# Designing a helical minibinder against HxsD

The target is the His-Xaa-Ser system protein HxsD from Pseudomonas.

Target sequence: MIHEITARMDSKMSWDLSITLDSGIYSLSVVQRVVYALASLLNISVQRSEAVIILYIVPTSLAGEGPTLGFDAARELVQRNLTDFALREEIHRETSGLREIIASAALRGAGI

Starting binder, 63 residues: SKKLSKKEYAEVLIELIKNLGRLEAMYEKVPYLSPEEKKELIEEYKEIKKEVAEFVELVEENS

Structure prediction before any mutation:
Amino acid sequence: MIHEITARMDSKMSWDLSITLDSGIYSLSVVQRVVYALASLLNISVQRSEAVIILYIVPTSLAGEGPTLGFDAARELVQRNLTDFALREEIHRETSGLREIIASAALRGAGI
Amino acid sequence: SKKLSKKEYAEVLIELIKNLGRLEAMYEKVPYLSPEEKKELIEEYKEIKKEVAEFVELVEENS
Repeated sequence: MIHEITARMDSKMSWDLSITLDSGIYSLSVVQRVVYALASLLNISVQRSEAVIILYIVPTSLAGEGPTLGFDAARELVQRNLTDFALREEIHRETSGLREIIASAALRGAGI
Repeated sequence: SKKLSKKEYAEVLIELIKNLGRLEAMYEKVPYLSPEEKKELIEEYKEIKKEVAEFVELVEENS
């Protein structure tokens, strides 16, 4: 005789997610912007060590209902935001460097 | 290689600075861009890097 699964569905209807990031690729600044951008949907705790940044992610919950966002959707949203803010930071860094290169070359061209 | 006139030098430099300014204006918008727009931004970024390298070579050839 098979019994229906009942109370265990609360644990299956809630989830957590852990993402380990290479700190050489993802800066703390990028991670902080992702945490801020997703704060209404996800509670994200950040742990930093020498080589890695670890994100511990749980969904927010409203009015005692289940998670506001499913596991797969949350994973995709966090990954997309990490990529987007990392790209933004790289472009900012590169334009600062390129501006310095252009200025230096312009001065050499002017004979200074 | 051909020597640059003062006018040609100024025109190349102005264009580089203008393109760089456009790229900087786009970076705040990255999280709101479509995948197609992000691809275009990445290609523009690569092109600007190449243009800067060419400008540096041109300056070296004319100094």

All structures and binding outcomes described here are computed by a prediction model; none has been measured in the laboratory.

## The target's D84–R88 stretch and the helix beyond it

The first variant made two replacements in the binder's helix 1, L20D and V30T. It is predicted to weaken binding, so the starting design stayed the current lead. In that design, L20 packed against the target's T95, L98 and R99, while V30 sat against D84, L87 and R88. The model gave no reliable placement for the variant, so its new contacts are unknown. A likely reason for the loss is that both replacements put polar groups where the binder had offered greasy ones.

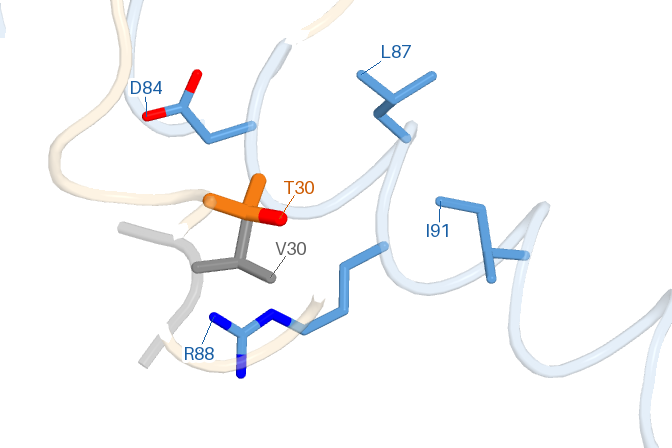
V30T in the binder, with the old side chain gray, the new one orange and the target's D84, L87, R88 and I91 blue. Dashes in these pictures mark polar contacts in a single prediction; the discussion ignores those that don't recur across predictions.

V30T was then paired with K49A, a replacement in the binder's helix 2. Computed binding goes down, and the starting design was kept. V30 had the same three target neighbours as before, and K49 lay along the target's L98. No trustworthy pose came back for this pair either. Alanine is much shorter than lysine and probably covers less of L98, but the two effects cannot be separated.

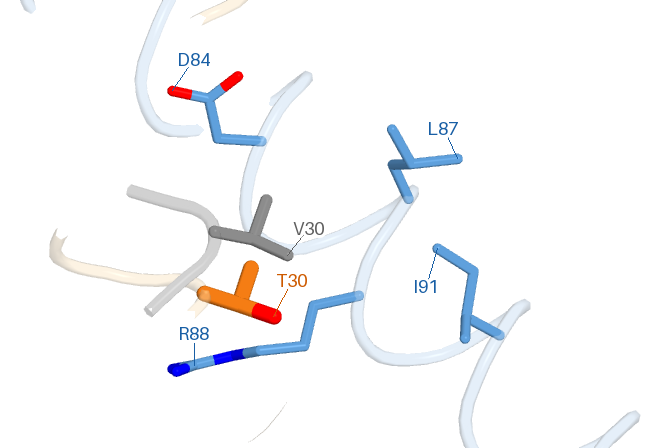
V30T in the binder, this time made alongside K49A, near the target's D84, L87, R88 and I91.

## The target's I91 and I102

The next variant joined L16V in helix 1 to L41W in helix 2. It is expected to reduce affinity, and the lead did not change. In the lead, the binder's L16 only grazed the target's I102, whereas L41 packed on I91. With no dependable pose for the variant, the new contacts can't be read. One plausible reason is size: tryptophan is far bulkier than the leucine that already fitted against I91.

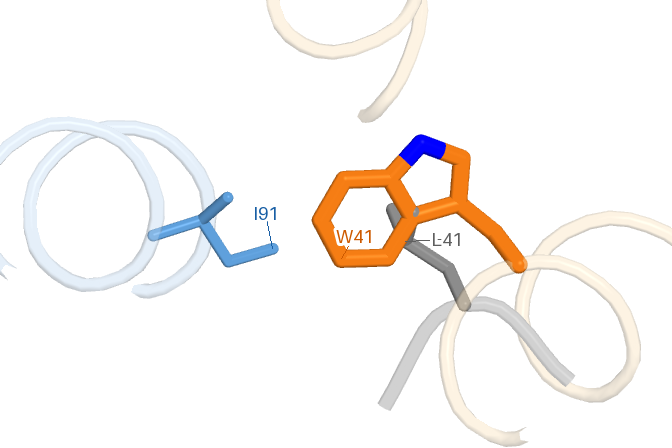
L41W in the binder, beside the target's I91.

## Where the binder's two helices meet

P31H, at the end of helix 1, was combined with K38Y, near the start of helix 2. The pair is predicted to be damaging, and the starting design remained the lead. P31 had rested on the target's F85, and K38 had formed a salt bridge with the target's D84. The variant's pose was too uncertain to show what replaced them. Tyrosine carries no positive charge, so the attraction to D84 was presumably lost.

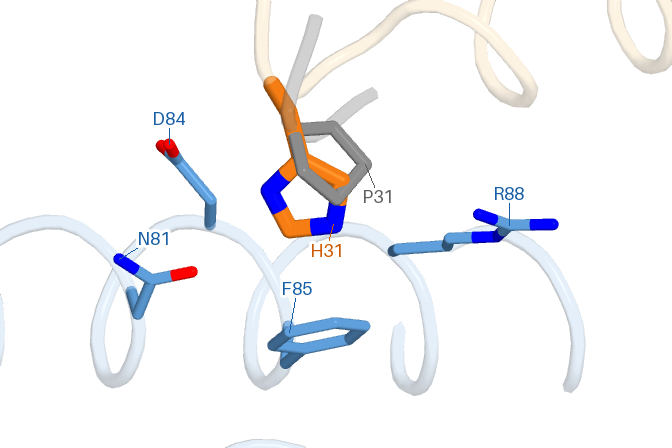
P31H in the binder, near the target's N81, D84, F85 and R88.

The same proline was changed again, to alanine, in a variant carrying P31A and E28S, both in helix 1. Binding is predicted to weaken, and the lead was retained. E28 had made only slight contact with the target's R88, while P31 packed on F85. The model could not place this variant with confidence. Alanine offers F85 a smaller surface than proline, which may have contributed, as may the loss of a negative charge near R88.

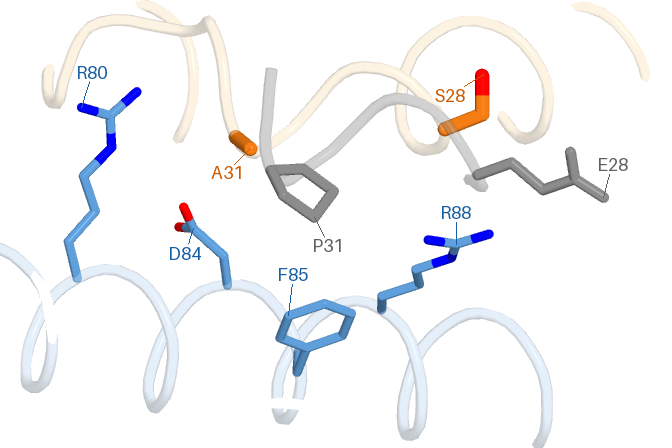
P31A and E28S in the binder, near the target's R80, D84, F85 and R88.

## Along the binder's helix 1

Three replacements in helix 1 came together: Y9F, I17F and V30I. This variant is predicted to strengthen binding by a large margin, and it became the current lead. F9 kept the packing of Y9 on the target's A106 and G109 but gave up a side-chain hydrogen bond to the backbone of A106. I17 had made no steady contact; F17 packed on R99 and I102. I30 touched the same D84, L87 and R88 as valine had. The new contacts at F17 are the clearest gain, probably because the larger aromatic ring reaches target surface that isoleucine did not. Still, the credit belongs to the set. Elsewhere, the binder's P31 lost its contact with F85, and Y45 exchanged its hydrogen bond to E94 for packing on E90.

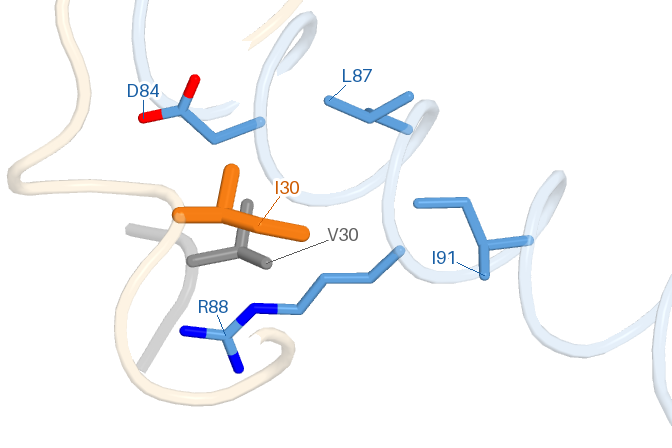
V30I in the binder, against the target's D84, L87, R88 and I91.

Starting from that lead, another variant carried F17Y and L23Q in helix 1 and L41I in helix 2. It is predicted to weaken binding severely, so the lead was kept. Before the change, F17 packed on the target's R99 and I102, L23 on I91 and T95, and L41 on I91. The variant had no settled pose. Two of the three replacements added polarity to greasy contacts, a likely cost, though which one mattered most is unknown.

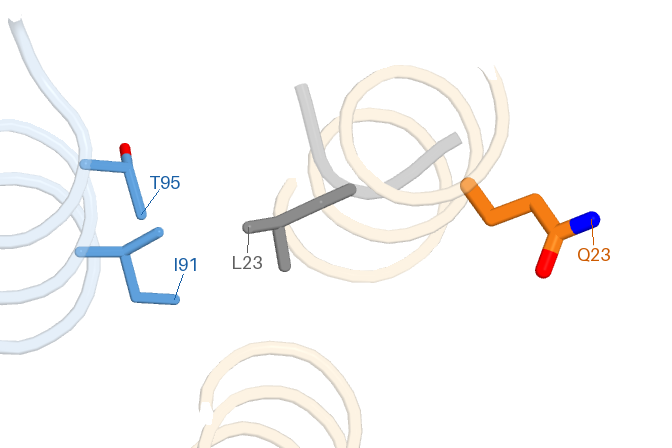
L23Q in the binder, with the variant laid onto the earlier design's pose, near the target's I91 and T95.

## The target's R88 and I102

Y27N in helix 1 was joined by V52I in helix 2. The pair is predicted to be advantageous, and it was carried forward as the new lead. Y27 had packed on the target's I91 and H92. N27 kept I91, gained R88, and placed a side-chain hydrogen bond on the backbone of R88. I52 held the same L98 and I102 as valine. The new hydrogen bond suits asparagine's polar amide and may explain part of the gain, although V52I could also have helped. The binder's E28 also gained a backbone hydrogen bond to R88.

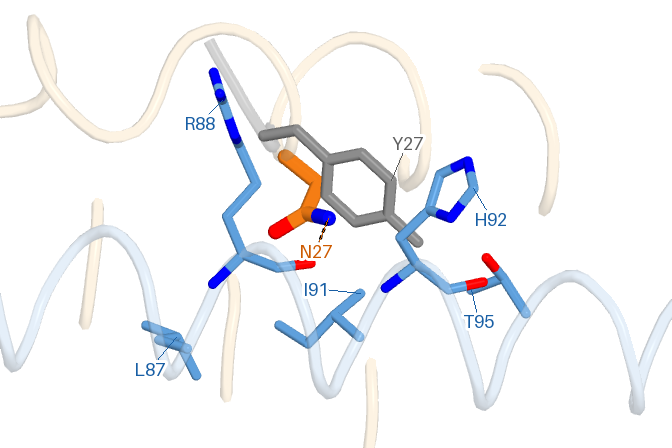
Y27N in the binder, near the target's L87, R88, I91, H92 and T95.

The next variant paired K3R, in the loop before helix 1, with L16F in helix 1. Computed binding stays about level, and the lead was not replaced. Residue 3 had no steady contact with the target either way. F16 packed on I102, which L16 had only brushed, yet the binder's F55 lost its contact with A105. That exchange may be why the extra ring brought no clear benefit.

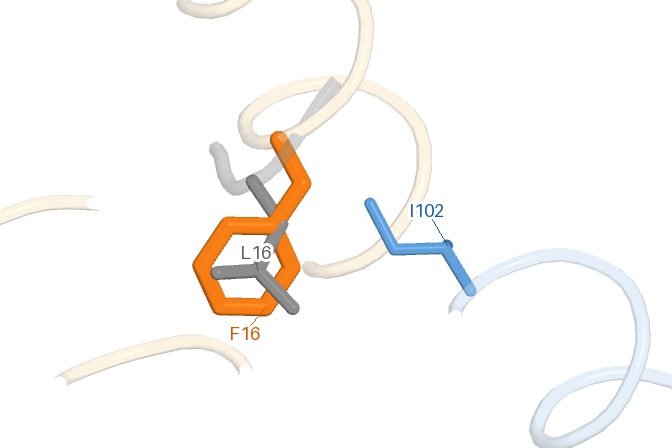
L16F in the binder, beside the target's I102.

## The binder's helix 2 from the target's L98 to A105

K49W and F55M, both in helix 2, made up the next variant. It is predicted to weaken binding, and the lead stood. W49 still packed on the target's L98, as K49 had, but M55 lost the contact F55 had made with A105. Several contacts were rearranged: the binder's E28 gained a salt bridge with R88, while F9 lost A106 and L41 lost I91. The lost packing may outweigh the gains, but the contacts don't show which replacement was to blame.

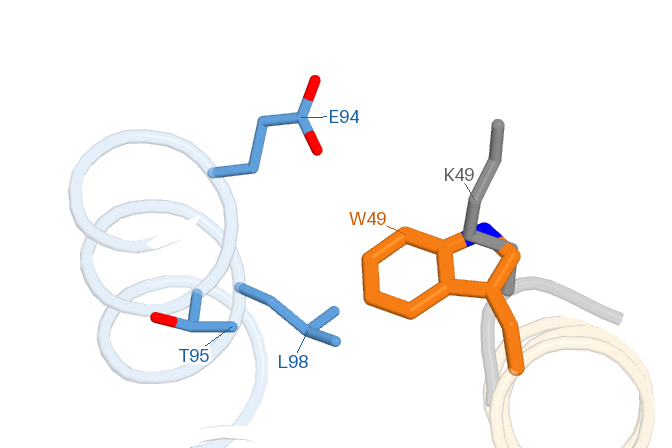
K49W in the binder, with the old binder laid onto the new pose, near the target's E94, T95 and L98.

F9L in helix 1 was then tested with F55Q in helix 2. The combination is predicted to be tolerated, with affinity about unchanged, and the lead stayed as it was. Neither new side chain held a steady contact: F9 had packed on the target's A106 and G109, and F55 on A105. The whole pose shifted, and the binder's L16 picked up L98 and I102 while L13 moved from A106 to A105. These new contacts may have offset the losses.

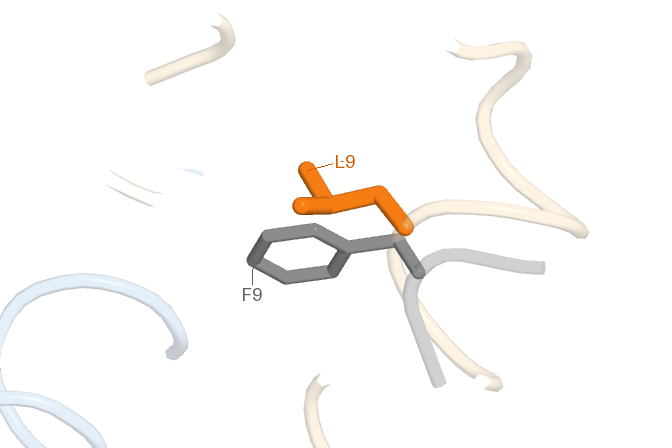
F9L in the binder, with the old binder laid onto the new pose and no target residue close enough to be drawn.

## The binder's residue 27 and its neighbours on helix 1

K3M in the loop was combined with N27D in helix 1. This variant is predicted to be strongly damaging, and the lead was kept. Residue 3 again touched nothing steadily. At position 27, aspartate formed a salt bridge with the target's R88 and a hydrogen bond from its own backbone, but lost the asparagine side chain's bond to the R88 backbone and its packing on I91. The binder's E28 and P31 also lost contacts, with R88 and F85. A new salt bridge would normally be expected to help, so the contacts do not fully explain so large a drop.

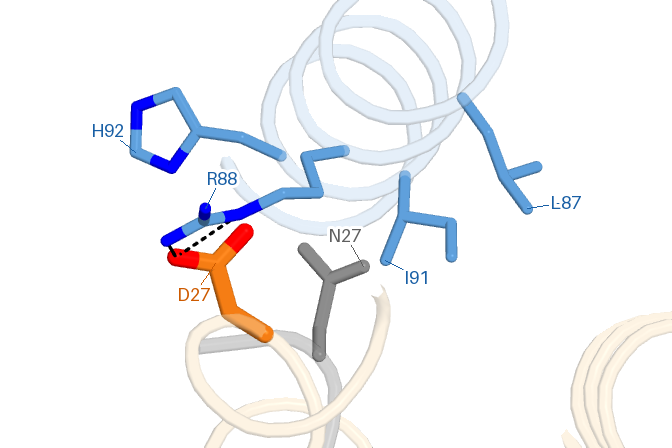
N27D in the binder, near the target's L87, R88, I91 and H92.

Two methionines came next: F17M in helix 1 and K49M in helix 2. Predicted affinity hardly moves, and the lead was unchanged. M17 still packed on the target's I102, while M49 left L98 for E94. The binder's L16 gained L98 and I102 and L23 gained I91, but F9 lost A106 and G109 and L13 lost A106. Methionine is also greasy and fairly large, which may be why position 17 tolerated it.

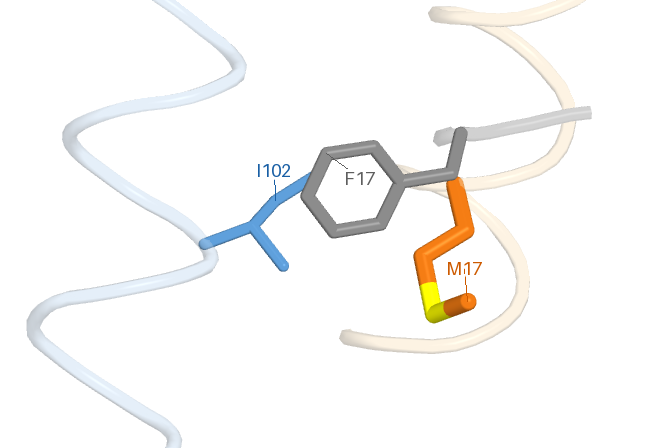
F17M in the binder, with the old binder laid onto the new pose, beside the target's I102.

## The target's A106 and R108

L13A in helix 1 was paired with E60D near the end of helix 2. Binding is predicted to strengthen, and this variant became the current lead. L13 had packed on the target's A106; A13 made only marginal contact with A106 and I102. E60 had scarcely met R108, whereas D60 formed a salt bridge with it. That pairing of opposite charges is a reasonable source of the gain, though L13A was not tested apart from it. The binder's K6 also gained A110, L16 gained I102 and F17 gained A103.

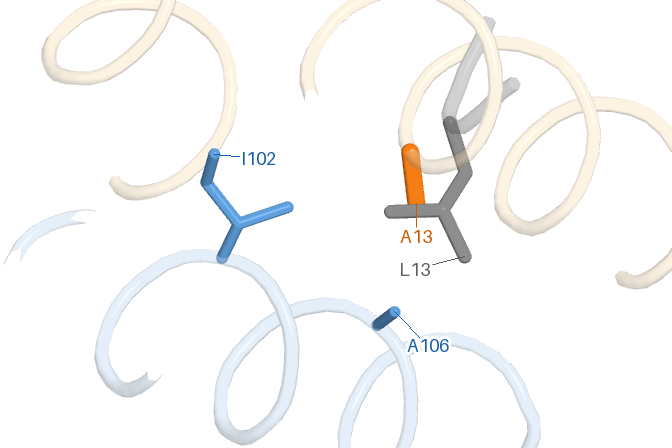
L13A in the binder, near the target's I102 and A106.

## The binder's charged positions, E24 and K38

E24S in helix 1 was made together with K38R in helix 2. The pair is predicted to weaken binding greatly, and it was not carried forward. E24 had held a salt bridge with the target's R99, and S24 was left with only faint contact there and at T95. R38 kept the salt bridge that K38 had made with D84. Losing the negative charge opposite R99 is the most visible cost, though K38R may have added to it.

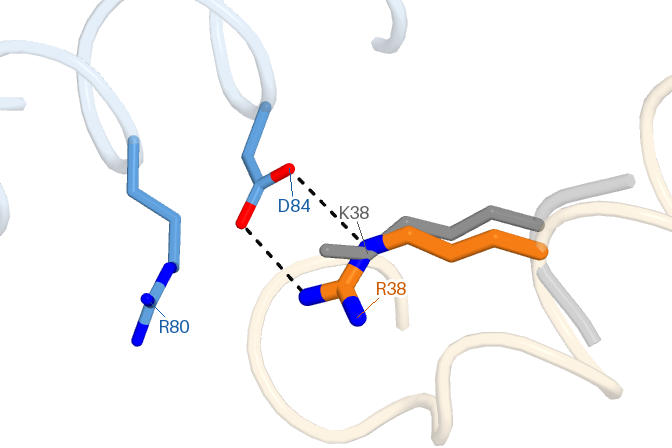
K38R in the binder, near the target's R80 and D84.

K38R appeared again with two helix 1 replacements, F9L and L16Y. Computed binding falls sharply, leaving the lead in place. L9 packed on the target's G109 and A110, and Y16 stayed on I102. R38 kept its salt bridge with D84 and added packing on L87, but its positive charge also lay close to that of the target's R80. That repulsion may have contributed. Lost contacts elsewhere, including F17 with A103, Y45 with I91 and F55 with A106, may also have mattered.

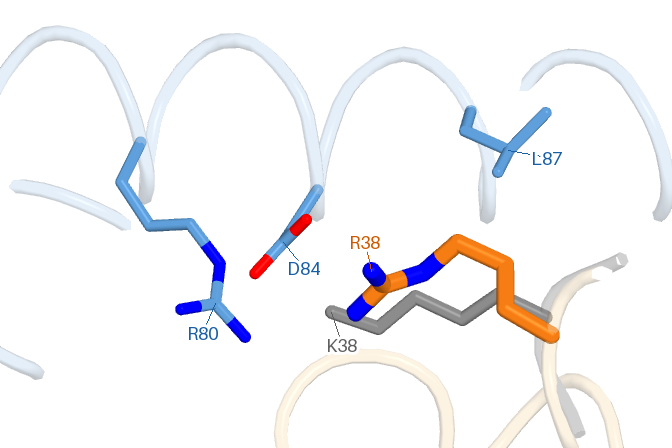
K38R in the binder, made with F9L and L16Y, near the target's R80, D84 and L87.

## The binder's residues 30 and 45

I30L in helix 1 was joined by Y45L in helix 2. The variant is predicted to strengthen binding and became the lead. L30 packed on the same D84, L87 and R88 as isoleucine. L45 kept the target's I91 and E94 but gave up T95. The binder's P31 gained D84, while I42 lost L87. With so little net change, the contacts do not explain the improvement.

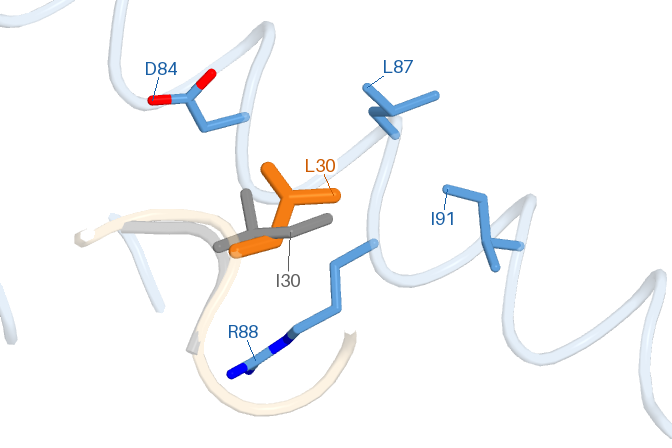
I30L in the binder, against the target's D84, L87, R88 and I91.

This last variant is the overall best, and its affinity is expected to be far higher than that of the starting design.

Final binder: SKKLSKKEFAEVAIELFKNLGRLEAMNEKLPYLSPEEKKELIEELKEIKKEIAEFVELVDENS

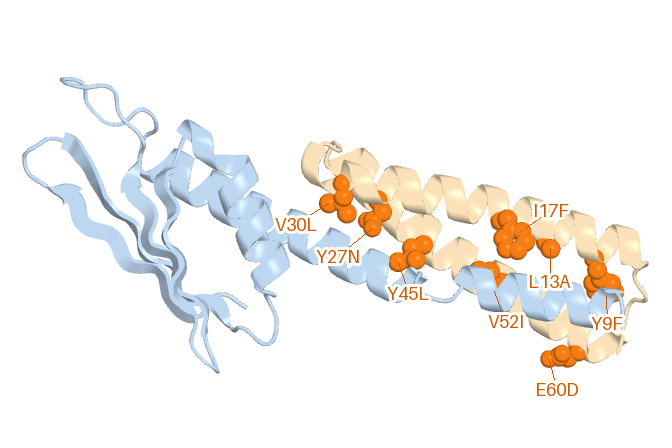
The whole final complex, with the target pale blue, the binder pale orange and the side chains that differ from the start shown as orange spheres.

## What this target wants from a binder

Every variant changed at least two positions, so these lessons are leanings of the predictions, not proofs.

At binder position 30, facing the target's D84, L87 and R88, the predictions favor a greasy, branched side chain. Isoleucine and leucine appeared in variants predicted to improve, and threonine in two predicted to lose affinity. Position 17 favors a large greasy group near I102: phenylalanine arrived with a large predicted gain, methionine was tolerated, and tyrosine came with a severe predicted loss. Leucine is the safest choice at position 41, against I91, since tryptophan and isoleucine both accompanied predicted losses. Position 16 tolerated phenylalanine beside I102, but valine and tyrosine appeared only in variants predicted to do worse.

Polar and charged groups seem to need exact partners. Asparagine at position 27 is favored for its bond to the R88 backbone, and aspartate is best avoided there. The final design pairs the binder's E24 with the target's R99, K38 with D84, K49 with E94 and D60 with R108. Keeping lysine at 38 looks prudent, because arginine was present in two large predicted losses and tyrosine in a plain one. Proline at 31 is also worth keeping, as histidine and alanine each coincided with a predicted drop in affinity.

Some positions look more forgiving. Residue 3 makes no steady contact, and alanine at 13 was compatible with a predicted gain. At position 9, phenylalanine came with a large predicted gain, while leucine gave mixed results. Position 55 is unsettled: glutamine was tolerated in a shifted pose, but methionine accompanied a predicted loss. Testing these replacements one at a time would show which of them truly matter.